Q: A tryptophan on one of the target's strands lies among the residues this nanobody touches. The target is a DNA mismatch repair protein from Cryobacterium, possibly just one domain.

Target sequence: MTTLIAPIARIRGREFIPVRERLWRVVDPLGAVIGYLECHAGIDGERYSARRIVFAMRTRDLGVFCRIEDAIDCFR

Starting nanobody: EVQLVESGGGLVQAGGSLRLSCVASGITGSLGFAAWYRQPPGNERDWVATIVGGITDYADSVKGRFTVSRDNAKNTLYLQMNSLEPEDTATYYCWDFGNFIWGQGTLVTVSS

This is the structural model for those sequences.
């Protein structure tokens, strides 16, 4: 039966697993979580943030971008 | 209410072309992160193509034949399908990763 399960996106060798609306967990080919991509709706339009996991549950902000592809490129 | 509506499906001979459209209404934001999937008769839904910003990616089975594109002003996602084969017969669905919603599908039948 067709389900409500959100599909995983595969982009440039990375998988973007939907966590919730406008938030994706980014994993490498071995399934390890490497970061998060988030879309922020604002009055000036959409912005995209990328965060990389550095230790356990800590993240490092990689930037906030107007173009989603720039945020995605942070995970190359 | 957010809705995605696919259109452009139909019956086509092998080697032919079709252009599918997916029109979004009521969405928050844009179709900036979206994809096409297809469900062949009696089978599960398979990924076809993804577009995210200016980045596109395709399933190996459609590379070189299908092109995904988007018109943000019209909130419309397109799939240009060339050199169609009988194996491309399926119901085609668009998916919006931003709003977590599927379209209702449009049937493509490719006859030999």
């Amino acid at each position: 039966m067709t389900t409500l399960i959100a599909p995983i996106a595969r982009i440039r060798g990375r998988e973007f697993i939907p966590v919730r609306e406008r938030l994706w967990r980014v994993v490498d080919p071995l399934g390890a979580v490497i970061g998060y991509l988030e879309c922020h709706a604002g009055i000036d339009g959409e912005r995209y943030s990328a965060r990389r996991i550095v230790f356990a549950m800590r993240t490092r902000d990689l930037g906030v971008f107007c173009r989603i592809e720039d945020a995605i490129d942070c995970f190359r | 209410e957010v809705q995605l509506v696919e259109s452009g499906g139909g019956l086509v001979q092998a080697g032919g072309s079709l252009r599918l459209s997916c029109v979004a209404s009521g969405i928050t934001g844009s179709l900036g992160f979206a994809a096409w999937y297809r469900q062949p008769p009696g089978n599960e839904r398979d990924w076809v193509a993804t577009i995210v910003g200016g980045i596109t990616d395709y399933a190996d089975s459609v590379k070189g034949r299908f092109t995904v594109s988007r018109d943000n002003a019209k909130n419309t996602l397109y799939l240009q399908m060339n050199s169609l084969e009988p194996e491309d017969t399926a119901t085609y669905y668009c998916w919006d990763f931003g709003n977590f919603i599927w379209g209702q599908g449009t049937l493509v039948t490719v006859s030999s």

How do they meet?

A: Every structure and effect described here is computed, not measured. Numbering runs sequentially along each chain, not by an antibody scheme. The tryptophan, Trp24, touches the binder's Phe33 in CDR1 and Phe97 in CDR3. CDR2 lies against the target's Ile11 and its helical Ile68, Glu69 and Ile72, while CDR3 and the framework cover the target's Pro7. Each mutant is compared with the parent sequence, the best design up to that point.

Q: What does histidine in place of the binder's Gly98, in CDR3, do?

A: Predicted affinity is essentially unchanged, so the glycine stays. It only grazes the target's Glu21, whereas histidine hydrogen-bonds to Glu46 and Tyr48. Those bonds may merely repay the cost of displacing water.

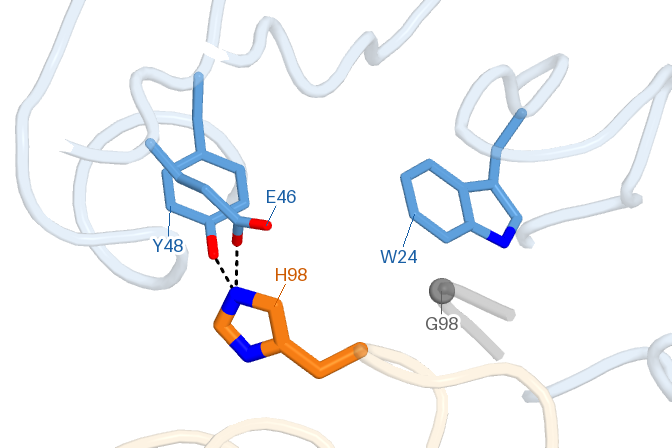
Histidine replacing Gly98 near the target's Trp24, Glu46 and Tyr48, with the old residue gray, the new orange and the target blue. In every panel, a dashed line is a polar contact in that particular model; the text follows the consensus of the predictions, so the two can differ.

Q: And leucine in place of Gly98?

A: Predicted affinity increases, and this mutant becomes the parent sequence. Leucine brushes the target's Trp24, Tyr48 and Ile68, while the binder's Phe97 loses touch with Trp24. Nonpolar bulk may suit this spot, though such light contacts explain little.

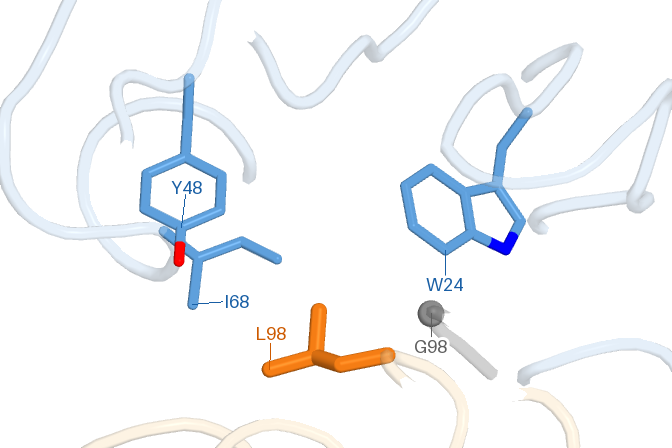
Leucine replacing Gly98 near the target's Trp24, Tyr48 and Ile68.

Q: What about isoleucine in place of Phe33 with tyrosine in place of Phe97?

A: The pair decreases predicted affinity and is dropped. Isoleucine keeps the target's Trp24 and Ile68 but misses Ala9, and tyrosine trades Ile8 for Trp24. Hydrogen bonds to the target's backbone at Arg10 and Arg12 also vanish. Either replacement could be responsible.

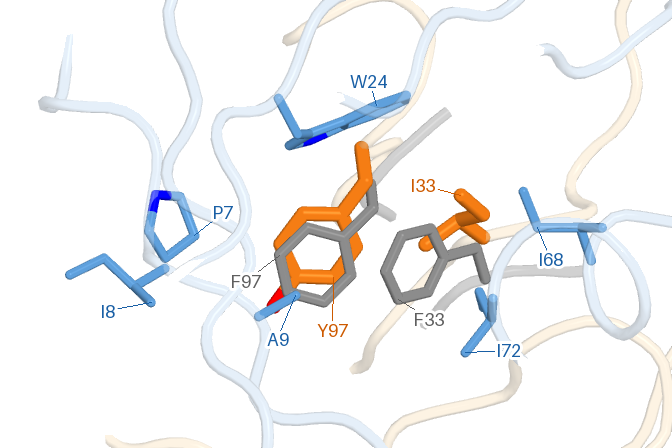
Ile33 and Tyr97 with the target's Pro7, Ala9, Trp24 and Ile68.

Q: Valine in place of Thr56 in CDR2, with aspartate in place of Phe100 in CDR3?

A: Predicted affinity decreases sharply, and this mutant cannot be placed reliably on the target. Thr56 has no consistent contact, while Phe100 rests on the target's Ala6, Pro18 and Glu21. A charge on that partly nonpolar patch is the likelier cause, though unproven. Both are discarded.

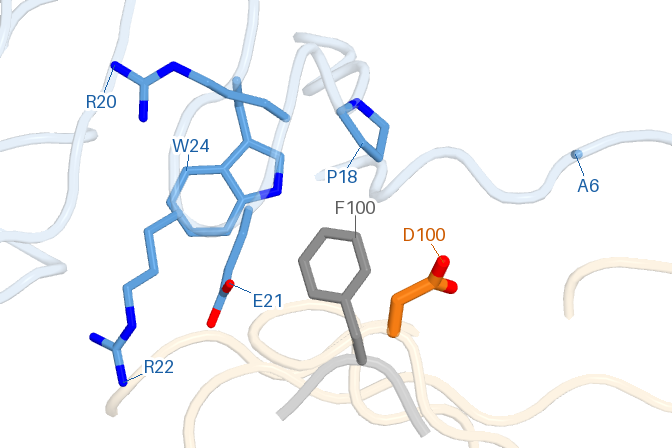
Aspartate replacing Phe100, with the target's Ala6, Pro18 and Glu21.

Q: Leucine in place of Phe100?

A: This increases predicted affinity and joins the parent sequence. Leucine keeps the target's Pro18 and Glu21 and exchanges Ala6 for Arg20. The binder's Leu98 now meets Trp24 and forms a backbone hydrogen bond with Arg22, and Gly54 bonds to Glu69, although bonds to Ile8 and Arg10 go. The smaller hydrophobic side chain perhaps lets CDR3 settle better.

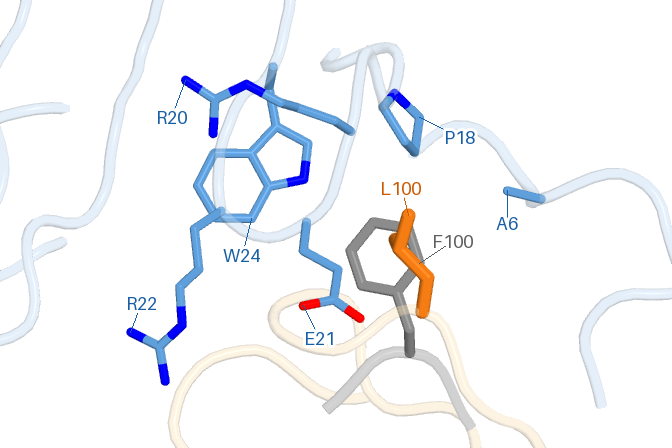
Leucine replacing Phe100 beside the target's Pro18, Arg20 and Glu21.

Q: Glutamate in place of Phe97?

A: There is a large decrease in predicted affinity, so phenylalanine remains. Its ring covers the target's Pro7, Ile8 and Ala9. Glutamate abandons these for a hydrogen bond to Trp24, probably a poor exchange for nonpolar packing.

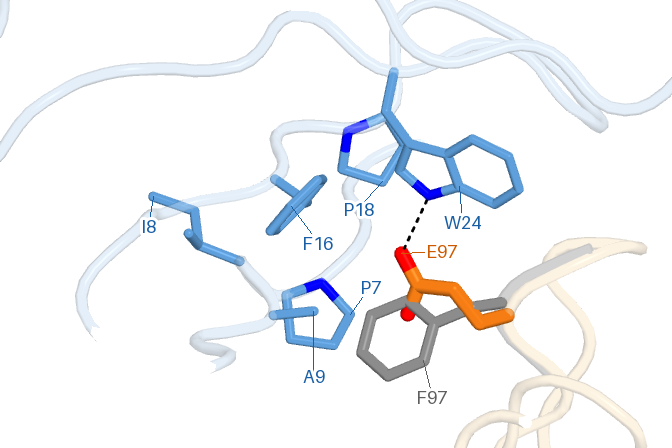
Glutamate replacing Phe97 near the target's Pro7, Ile8, Ala9 and Trp24.

Q: Arginine in place of Gly54, in CDR2?

A: Predicted affinity holds about level, and arginine is not adopted. The backbone bond to the target's Glu69 survives, but the side chain adds only a positive charge near the target's likewise positive Arg67.

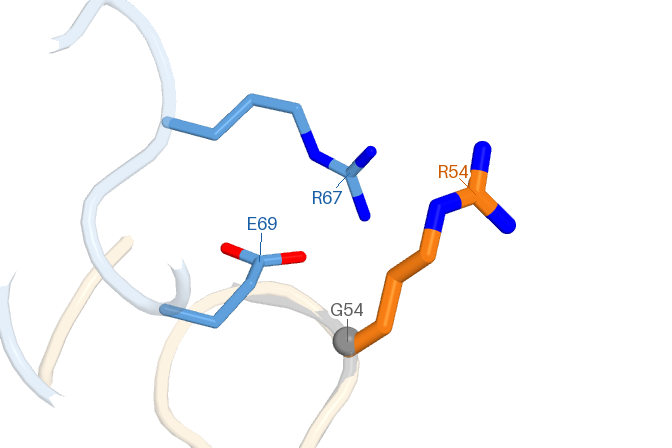
Arginine replacing Gly54 near the target's Arg67 and Glu69.

Q: Leucine in place of Phe97, with glutamate in place of Leu98?

A: Predicted affinity decreases steeply, and neither is kept. Leu97 touches the target's Ala9 and Pro18 but leaves Pro7 and Ile8. Glu98 gains a salt bridge with Arg22, yet loses Cys39 and approaches the negative Glu46. This mutant cannot separate lost packing from repulsion.

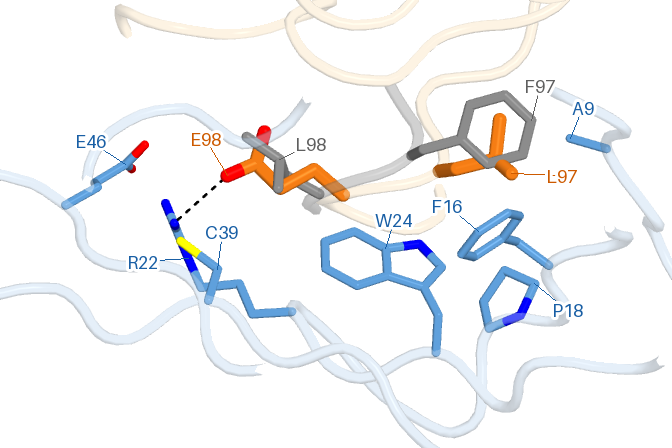
Leu97 and Glu98 with the target's Ala9, Pro18, Arg22 and Glu46.

Q: Tyrosine in place of Trp95, in CDR3?

A: Predicted affinity decreases, so tryptophan stays. It spans the target's Ala6 and Pro7, while tyrosine reaches only Pro7, and the binder's Phe97 slips off Ile8. The broader ring seems to cover this loop better.

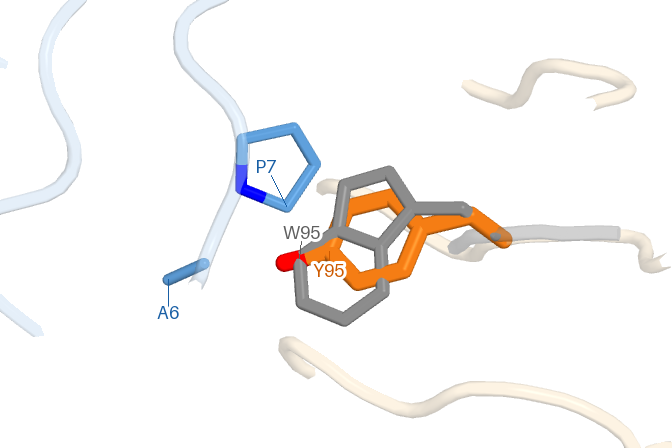
Tyrosine replacing Trp95 beside the target's Ala6 and Pro7.

Q: Methionine in place of Phe33, with isoleucine in place of Leu98?

A: Predicted affinity barely moves, and the parent sequence stands. Methionine retains the target's Trp24 and Ile68, swapping Ala9 and Ile11 for Phe16. Isoleucine preserves leucine's contacts and also leans on Arg22. Both positions appear to tolerate another hydrophobic residue, unless opposing effects cancel.

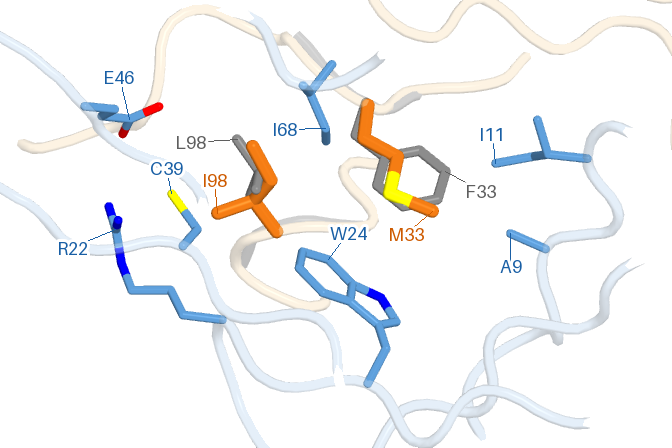
Met33 and Ile98 with the target's Arg22, Trp24, Cys39 and Ile68.

Q: Tyrosine in place of Gly53 in CDR2, with histidine in place of Leu98?

A: Together they greatly decrease predicted affinity and are set aside. Tyrosine presses on the target's Ile68, which glycine only skims, and the binder's Gly54 loses its bond to Glu69. Histidine keeps Trp24 and Cys39 but loses the backbone bond with Arg22. Either loss might matter.

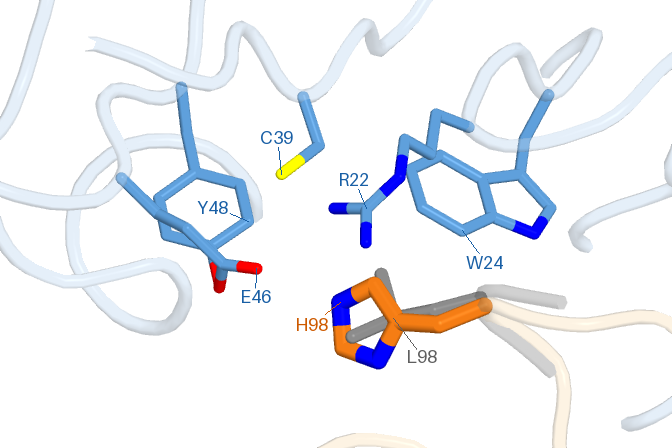
Histidine replacing Leu98 near the target's Arg22, Trp24 and Cys39.

Q: Valine in place of Gly32 in CDR1, with serine in place of Gly54?

A: Predicted affinity increases, and both enter the parent sequence. Where Gly32 hardly reaches the target's Ile68, valine nestles against it and Tyr48. Serine keeps the backbone bond to Glu69 and adds one from its hydroxyl. The binder's Phe97 also gains a backbone bond to Trp24. Both replacements plausibly help, but neither is tested alone.

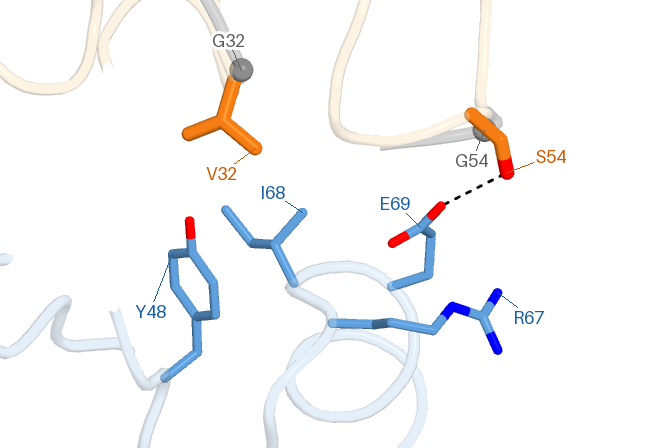
Val32 and Ser54 with the target's Tyr48, Ile68 and Glu69.

Q: Glutamine in place of Gly53?

A: Predicted affinity decreases heavily, so glycine is retained. Glutamine lies against the target's Ile68 and Glu69, but the binder's Ser54 loses its backbone bond to Glu69 and Val32 leaves Tyr48. The Tyr53 mutant loses the same bond, suggesting that bulk here pushes CDR2 out of position.

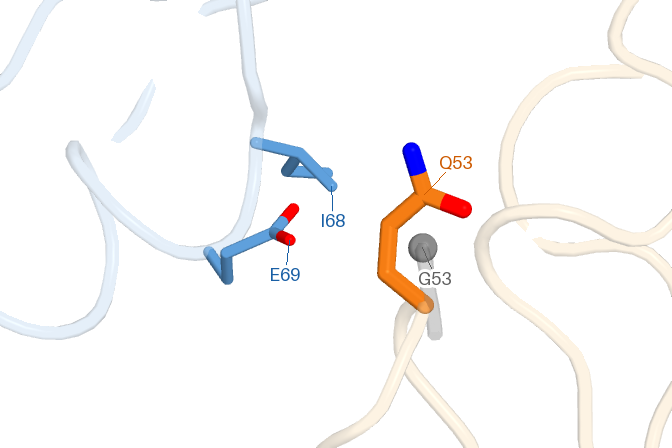
Glutamine replacing Gly53 beside the target's Ile68 and Glu69.

Q: Isoleucine in place of Phe97?

A: The decrease in predicted affinity is large, and isoleucine is rejected. It holds the target's Ala9 and Trp24 but gives up Pro7 and Ile8. Being hydrophobic is apparently insufficient without the ring's reach.

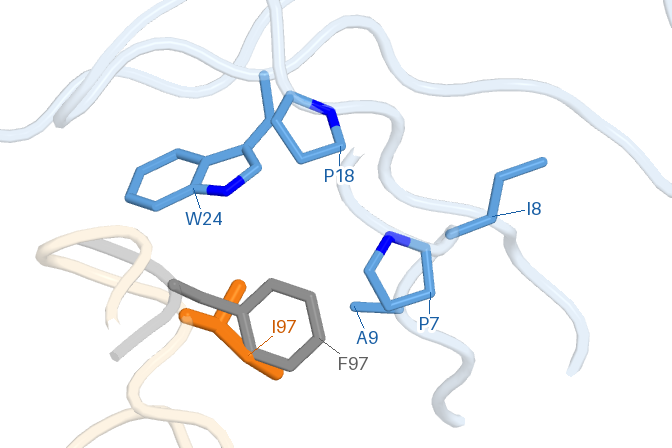
Isoleucine replacing Phe97 near the target's Pro7, Ile8, Ala9 and Trp24.

Q: Arginine in place of Leu98?

A: Predicted affinity decreases, leaving leucine in the parent sequence. Arginine keeps the contacts with the target's Arg22, Trp24 and Cys39 and adds a salt bridge to Glu46, so the contacts don't explain the result. Partly burying a charge may cost more than the bridge returns.

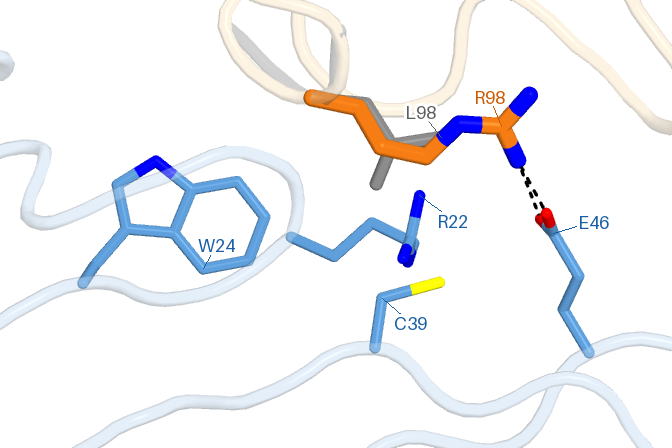
Arginine replacing Leu98 among the target's Arg22, Trp24, Cys39 and Glu46.

Q: Leucine in place of Phe97, on its own?

A: It decreases predicted affinity markedly and is not kept. The backbone bond to the target's Trp24 persists, but of Pro7, Ile8, Ala9 and Trp24, the side chain touches only Ala9. This replacement could thus account for the earlier drop alongside Glu98.

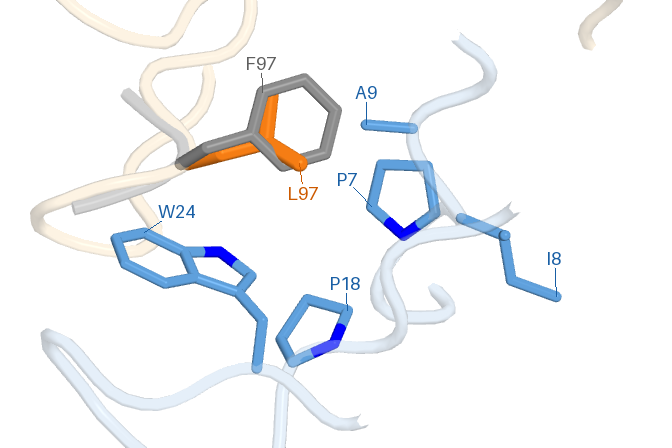
Leucine replacing Phe97 near the target's Pro7, Ile8, Ala9 and Trp24.

Q: Leucine in place of Val52 in CDR2, with glycine in place of Phe97?

A: Predicted affinity decreases by a wide margin, so neither carries forward. Leucine meets the target's Ile11, Ile68 and Ile72 just as valine does. Glycine keeps only the backbone bond to Trp24, making the missing ring the probable cause.

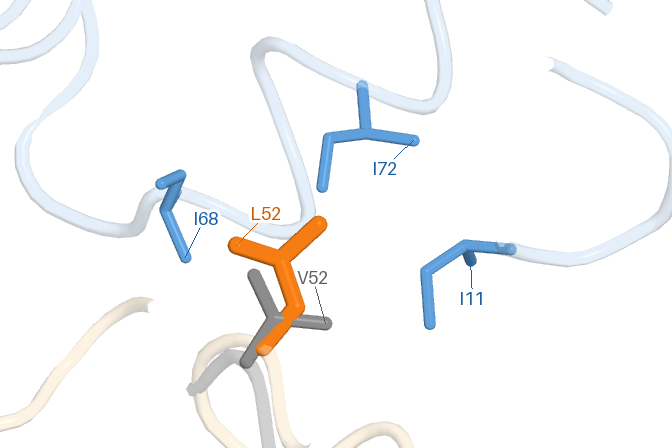
Leucine replacing Val52 among the target's Ile11, Ile68 and Ile72.

Q: Threonine in place of Gly29, in CDR1?

A: Predicted affinity stays much the same, as does the parent sequence. Neither residue makes lasting contact with the target, and the binder's Phe97 easing off Trp24 has little apparent effect.

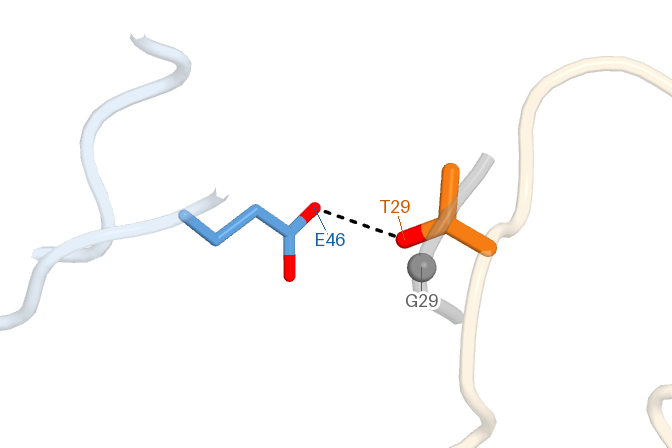
Threonine replacing Gly29, with the target's Glu46.

Q: Which design comes out best?

A: The one carrying Val32, Ser54, Leu98 and Leu100. Its interface is modelled with confidence, and its predicted affinity is far above that of the starting nanobody.

Final sequence: EVQLVESGGGLVQAGGSLRLSCVASGITGSLVFAAWYRQPPGNERDWVATIVGSITDYADSVKGRFTVSRDNAKNTLYLQMNSLEPEDTATYYCWDFLNLIWGQGTLVTVSS

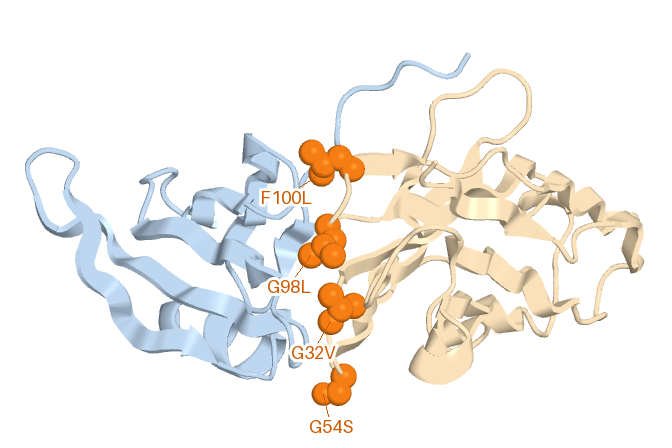
The final complex, with the target pale blue, the binder pale orange and the changed side chains as orange spheres.

Q: What does this target want from a binder?

A: The predictions favor mostly nonpolar coverage from the target's Pro7 across Trp24 to Ile68. The binder's Phe97 is central, since every mutant replacing it fares worse, and Trp95 beats tyrosine over Ala6 and Pro7. Leucine suits position 98, against Trp24 and Cys39, and position 100, against Pro18. Hydrophobic residues at 32, 33 and 52 surround Ile68, while Ser54 hydrogen-bonds to Glu69.

The predictions argue against bulk at position 53, smaller side chains at 97, and charges at 97, 98 and probably 100, even where a new hydrogen bond or salt bridge forms.